Minibinder design against the nitrite reductase subunit NirD

The target was NirD, the small subunit of nitrite reductase, from an unclassified Neptuniibacter. The site comprised several strands and their neighbouring loops.

Target sequence: MTTIDSNAEWIDLCSKNDLIPHSGVAAMHEGQQIALFYIPEYENEIFAVGNNDPFSGSNVLSRGLIGDLQGEPMVASPLYKQHFSLSSGACIEEPDVSVPVWPARFVDDQVQIML

Starting binder: SEKDELPNKAAEEVKKYVKENPVKNSAAGLKKATEEFLKQHPEFKEKPYLIPAAAFFFRKALAQQ

The predicted pose of the binder on its target:
Amino acid sequence: MTTIDSNAEWIDLCSKNDLIPHSGVAAMHEGQQIALFYIPEYENEIFAVGNNDPFSGSNVLSRGLIGDLQGEPMVASPLYKQHFSLSSGACIEEPDVSVPVWPARFVDDQVQIML
Amino acid sequence: SEKDELPNKAAEEVKKYVKENPVKNSAAGLKKATEEFLKQHPEFKEKPYLIPAAAFFFRKALAQQ
């Protein structure tokens, strides 16, 4: 059986002003490169996934093309076009591949993520 | 005041789910478990950040196998 670490806490990552609607930006926190996507049309509005594209090894997902598949927000890698869910991190084309995902929210004009 | 106990509650519910339901240690298993978990916990849709939180906690649980 697996044990879950319950030490997760919200941290301030950057200002909301650092984000561009319908676009991704890269942020760095303690060595972790995080792709942040601001998509106001979704109830969650803000999504955080790993910036590393597992197919290329390059930190490029923040530059990917944002899309929607049946209501689920997605990003397509700019290099090889695999699609990753911004909600779950799952790759559509390769079911055994995923990227990390972090909960994200806006609080008082700050972007917070849960680590 | 700004701290939110709901993520810890989600972590505890994921922990219970994993004890009662086998989760395949793969991206597909993660996706299936997260989707099934969210169907069982519709209250999490009222706090949109809890949808990725469920996925986050499942990913952490699988990484510790």
């Amino acid at each position: 059986m697996t044990t879950i670490d319950s030490n997760a806490e919200w941290i301030d990552l950057c200002s909301k002003n650092d984000l561009i609607p319908h676009s991704g930006v890269a942020a760095m926190h303690e060595g972790q490169q995080i792709a942040l996507f601001y998509i106001p049309e979704y109830e969650n509005e803000i999504f955080a996934v790993g910036n590393n594209d597992p197919f290329s090894g390059s930190n490029v997902l923040s530059r990917g093309l944002i899309g929607d598949l049946q209501g689920e927000p997605m990003v397509a890698s700019p290099l090889y076009k695999q699609h990753f869910s911004l909600s779950s991190g799952a790759c559509i084309e390769e079911p055994d591949v995923s990227v990390p995902v972090w909960p994200a929210r806006f609080v008082d004009d700050q972007v917070q993520i849960m680590l | 005041s700004e701290k939110d106990e709901l993520p810890n509650k989600a972590a505890e519910e994921v922990k219970k789910y994993v004890k009662e339901n086998p989760v395949k240690n793969s991206a597909a298993g993660l996706k299936k478990a997260t989707e099934e978990f969210l169907k069982q916990h519709p209250e999490f849709k009222e706090k949109p950040y809890l949808i990725p939180a469920a996925a986050f906690f499942f990913r952490k649980a699988l990484a510790q196998q």

All structures and binding effects here were predicted, and no binder was made or tested. The starting design, a helical minibinder of 65 residues, had no reliable placement on NirD. Each variant was built on the best design so far and compared with it.

1. P7I/K60R was predicted to be neutral and was not kept. Replacing a proline in the binder's helix 1 and exchanging basic residues in helix 4 left its placement as uncertain as before.

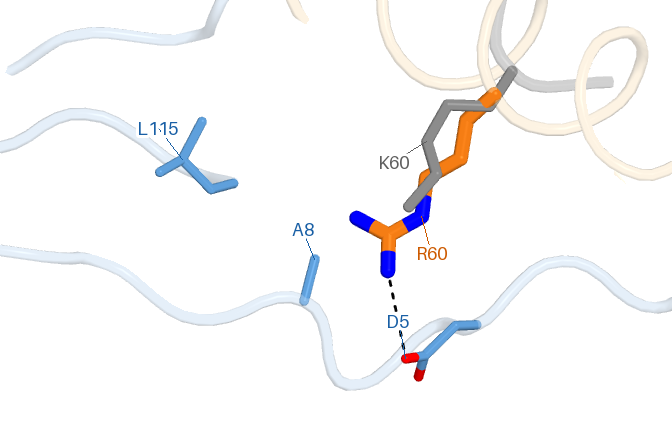
K60R near target D5, A8 and L115, with the old side chain gray, the new one orange and target residues blue. Throughout, dashed lines are the polar contacts of just the one model drawn; the text goes by what most predictions agree on, which may be fewer bonds.

2. N8L/A61P was expected to hurt and was dropped. Neither design docked convincingly, so contacts could not explain the loss, although proline may have disturbed the end of helix 4.

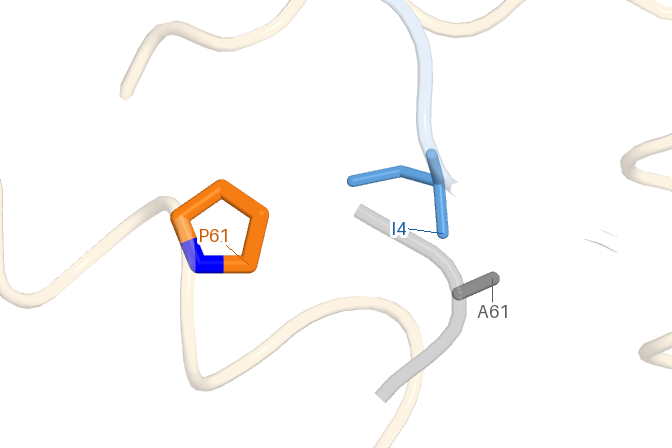
A61P near target I4, with the old binder laid onto the new pose.

3. P7I/P52Q gave a large predicted gain and became the best design so far. A defined pose emerged, with binder I7 against target W10 and M114. In helix 4, Q52 hydrogen-bonded to the backbone of target A48, L86 and W102 and lay against S87, V101 and W102. An amide suits exposed backbone because it both donates and accepts hydrogen bonds. P7I had not sufficed in variant 1, which pointed toward P52Q, though neither edit was tried alone.

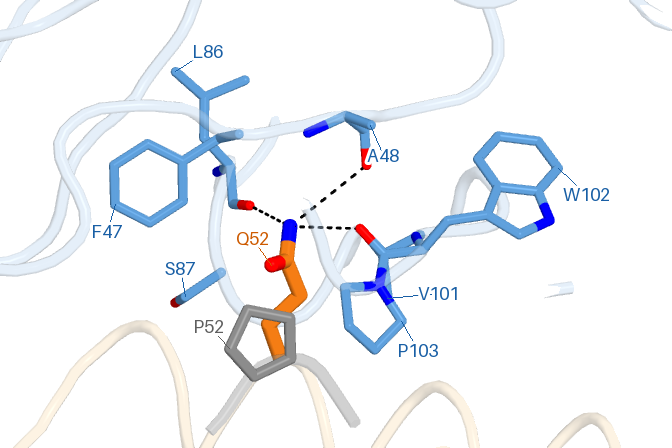
P52Q among target A48, L86, S87, V101 and W102.

4. F44I/K60R was superior by the score, and both edits were carried forward. Binder position 44, in helix 3, made no lasting target contact with either side chain. R60 stayed against target A8 but gave up the lysine's contact and backbone hydrogen bond with N7. These changes did not account for the gain.

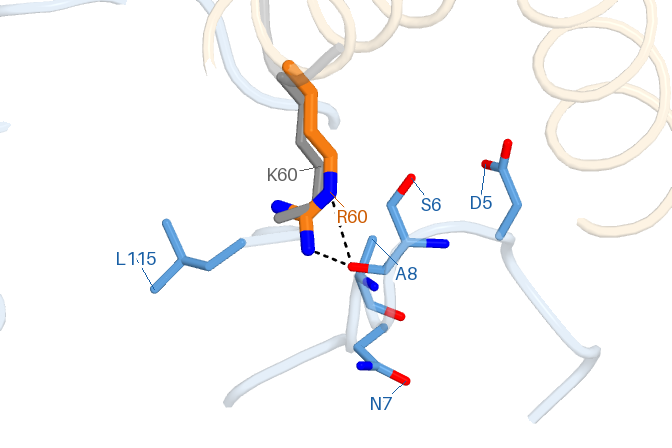
K60R beside target D5, N7 and A8.

5. T34L was predicted to be beneficial and was kept. The threonine in helix 2 had not engaged the target steadily, whereas leucine rested against target S88. Its longer reach, and perhaps its greater preference for helices, could explain the gain.

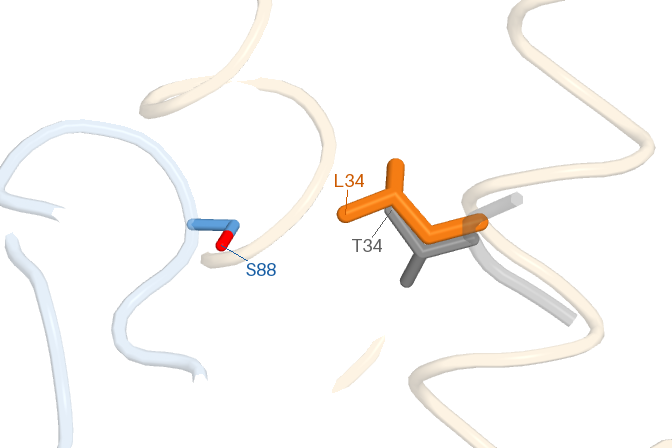
T34L beside target S88.

6. K3E/Q52P was a predicted loss and was discarded. Binder K3 had hydrogen-bonded to the backbone of target E43; E3 instead formed a salt bridge with target R105. P52 retained contact with target S87 but none of glutamine's hydrogen bonds. The pose shifted, breaking the salt bridge from binder K47 to target E43 and bringing binder E12 near the like-charged target D5.

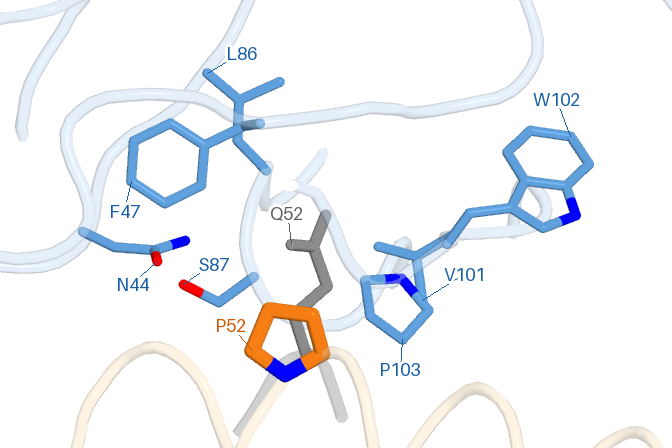
Q52P among target L86, S87, V101 and W102.

7. K47E/Q52A scored about level and was not adopted. Reversing the charge at binder position 47 removed its salt bridge to target E43, and A52 kept only the contact with target S87. Binder K3 formed its own bridge to E43, possibly compensating. Glutamine's hydrogen bonds thus appeared dispensable here, at least with helix-friendly alanine in its place.

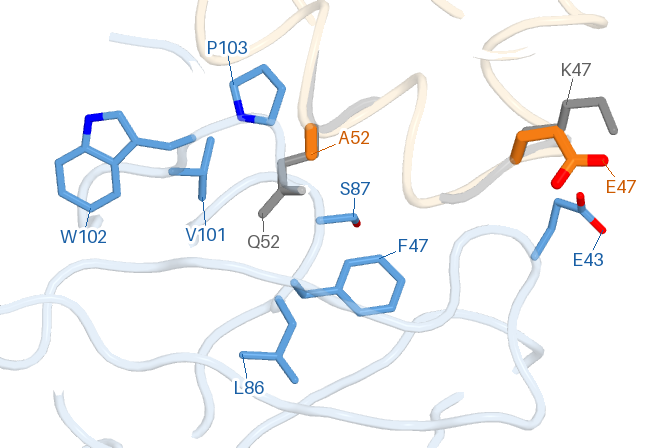
Q52A and K47E with target E43, L86, S87 and W102.

8. K3L/F57I was far inferior by the score and was dropped. L3 lost lysine's hold on target E43, while I57 gave up phenylalanine's packing against target M114 and only grazed I4. Either the polar or the hydrophobic loss could have been responsible.

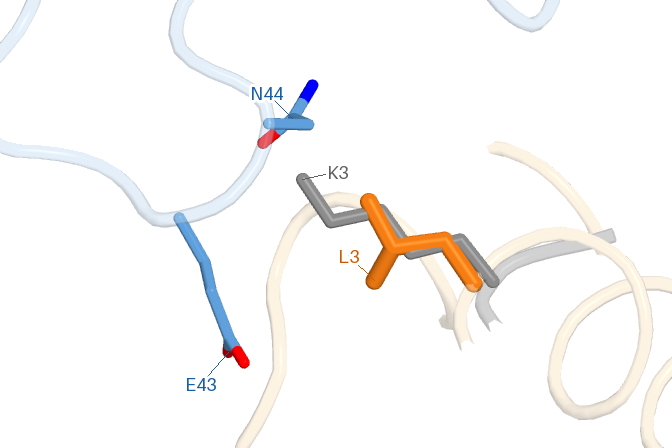
K3L near target E43 and N44.

9. A28K/I51P was predicted to be strongly deleterious and was rejected. Binder A28 had brushed target P95 and D96, and I51 had sat against target S87 and S88. The variant had no dependable pose, perhaps because proline distorted helix 4 or lysine crowded the target loop.

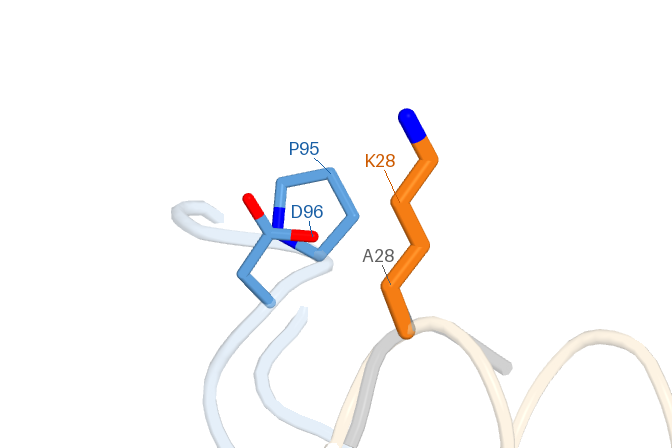
A28K near target P95 and D96.

10. Q52P/R60K, which restored two starting residues, was expected to hurt and was not kept. P52 again lacked the hydrogen bonds to the target backbone, and K60 only skimmed target D5, with which R60 had by now formed a salt bridge. Binder K3 and K47 also lost their bonds to target E43.

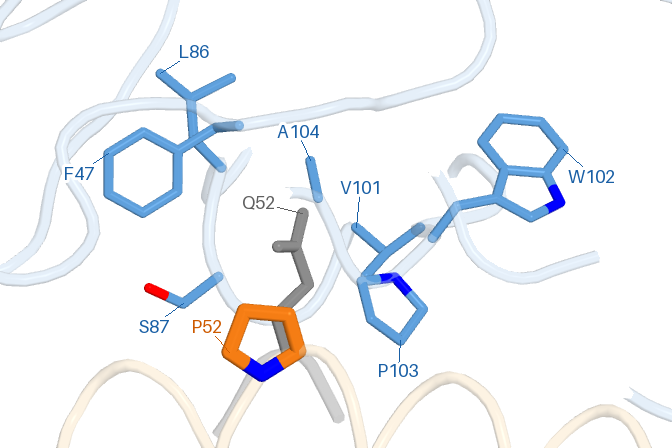
Q52P with target F47, L86, S87 and W102.

11. D4E/Q52P brought a large predicted loss and was set aside. Binder D4 had formed a salt bridge with target R105, which the longer E4 scarcely contacted despite its identical charge. The hydrogen bonds of Q52 and the links to target E43 disappeared too, so neither edit could be singled out.

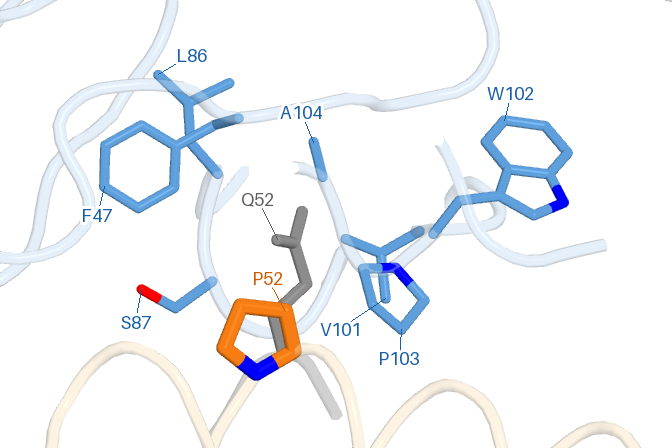
Q52P with target S87, V101, W102 and P103.

12. A61I was predicted to be neutral and was not retained. Isoleucine reached target I4, where alanine had made no stable contact, but this extra hydrophobic packing near the target's N-terminus apparently added little.

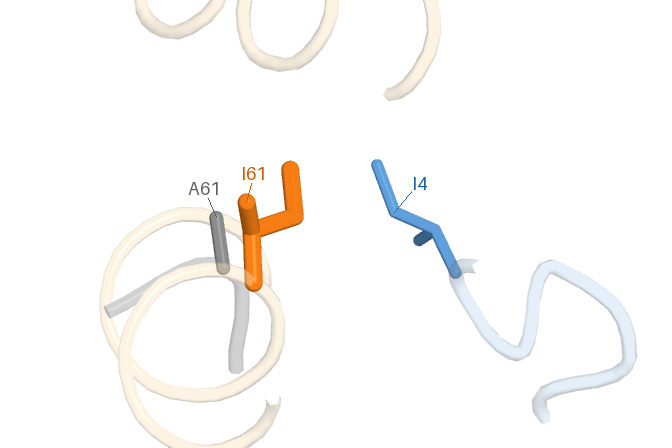
A61I beside target I4.

13. Q52W/F56I was expected to hurt badly and was discarded. Binder F56 had covered a hydrophobic patch of target V101, W102, P103, M114 and L115, next to the backbone bonded by Q52. The variant could not be placed reliably. Tryptophan may have been too bulky, isoleucine may have covered the patch poorly, or both.

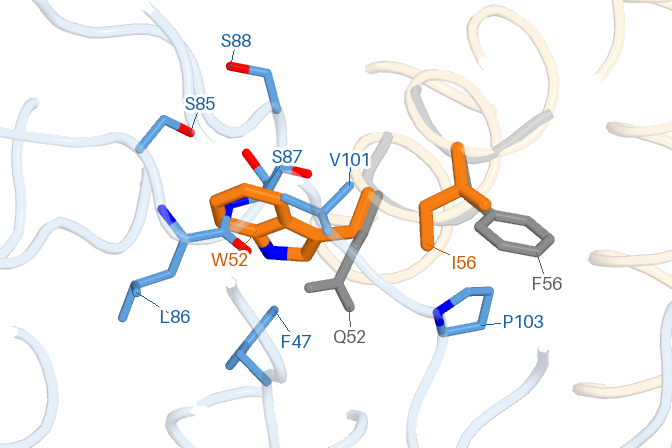
Q52W and F56I near target L86, S87, V101 and P103, with the variant laid onto the earlier design's pose.

14. K31W/F56Q was a large predicted loss and was dropped. Binder K31 had leaned on target A90 and F56 on the hydrophobic patch, but no clear pose survived. Polar glutamine was plausibly a poor match for that patch, though the bulk of W31 could also have interfered.

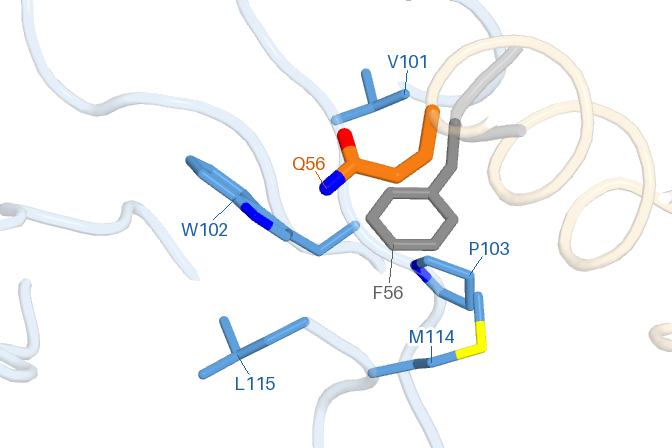
F56Q with target V101, W102, P103, M114 and L115.

15. V14I/L34H was markedly inferior by the score and was rejected. I14 lost valine's contact with target I4, while H34 still met target S88, as leucine had. These modest changes did not explain so large a loss; altered packing within the binder was one possibility.

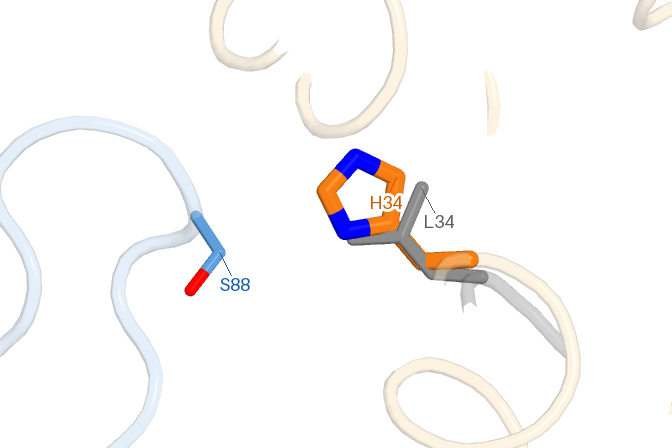
L34H beside target S88.

16. P22K made essentially no predicted difference and was not kept. Neither residue at this binder loop position engaged the target consistently, and the loss of packing between binder R60 and target D5 had no evident cost.

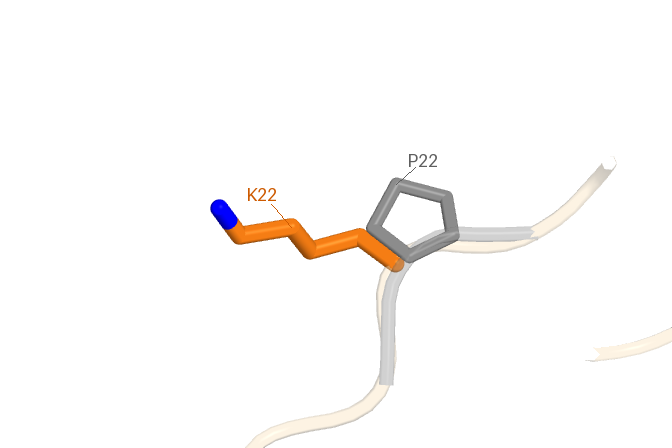
P22K, with no target residue near enough to be drawn.

17. Q52P/R60T was predicted to be highly deleterious and was discarded. P52 touched only target S87, T60 lost arginine's contacts with target D5 and A8, and the links to target E43 broke again. Variant 10 differed only in having lysine at position 60 and fared less badly, suggesting that a long, basic side chain suited the area around acidic D5.

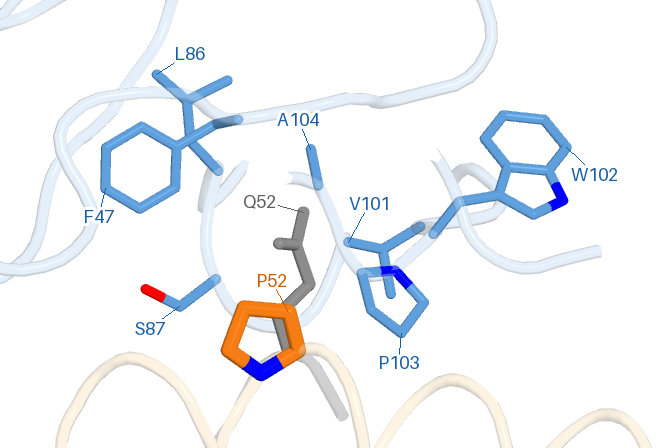
Q52P with target L86, S87, W102 and A104.

18. A53P/A55I produced a large predicted loss and was not adopted. Binder A53 had lightly touched target P103, and A55 had fitted against target S88. The variant lacked a settled pose, possibly because proline kinked helix 4 or isoleucine overfilled a tight space.

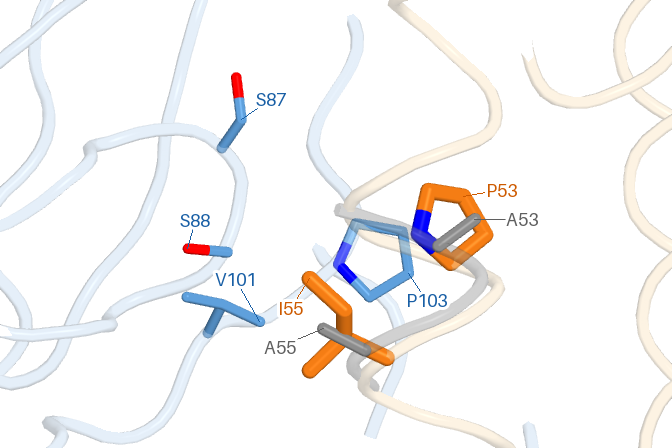
A55I and A53P near target S87, S88, V101 and P103.

The best design overall was variant 5, which carried P7I/T34L/F44I/P52Q/K60R. It was far superior to the start by the score and had a confidently predicted interface.

Final sequence: SEKDELINKAAEEVKKYVKENPVKNSAAGLKKALEEFLKQHPEIKEKPYLIQAAAFFFRRALAQQ

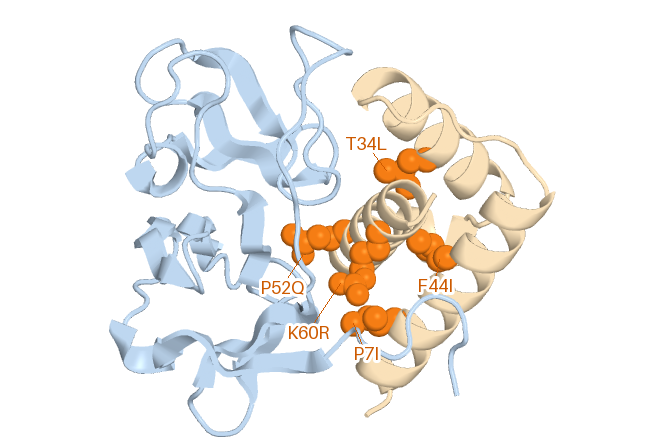
The final complex, with the target pale blue, the binder pale orange and side chains that differ from the start as orange spheres.

The predictions favored an interface carried by the binder's helix 4. Aromatic F56 covered the hydrophobic patch around target W102 and M114, with F57 alongside, although neither was edited alone. Glutamine at binder position 52 matched the target's exposed backbone, while alanine was tolerated together with K47E. Position 60 appeared to need a long, basic residue facing target D5. Outside that helix, leucine at binder position 34, against target S88, was the only edit predicted to help on its own. Binder I7 supplied hydrophobic packing against target W10, basic K3 and K47 engaged target E43, and acidic D4 paired with target R105.

The predictions disfavored variants that put proline at binder positions 51, 52, 53 or 61, added bulk at 52 or 55, removed the aromatic ring at 56 or 57, or combined V14I with L34H. Each of these cautions came from paired edits, with proline in helix 4 the most consistent thing to avoid.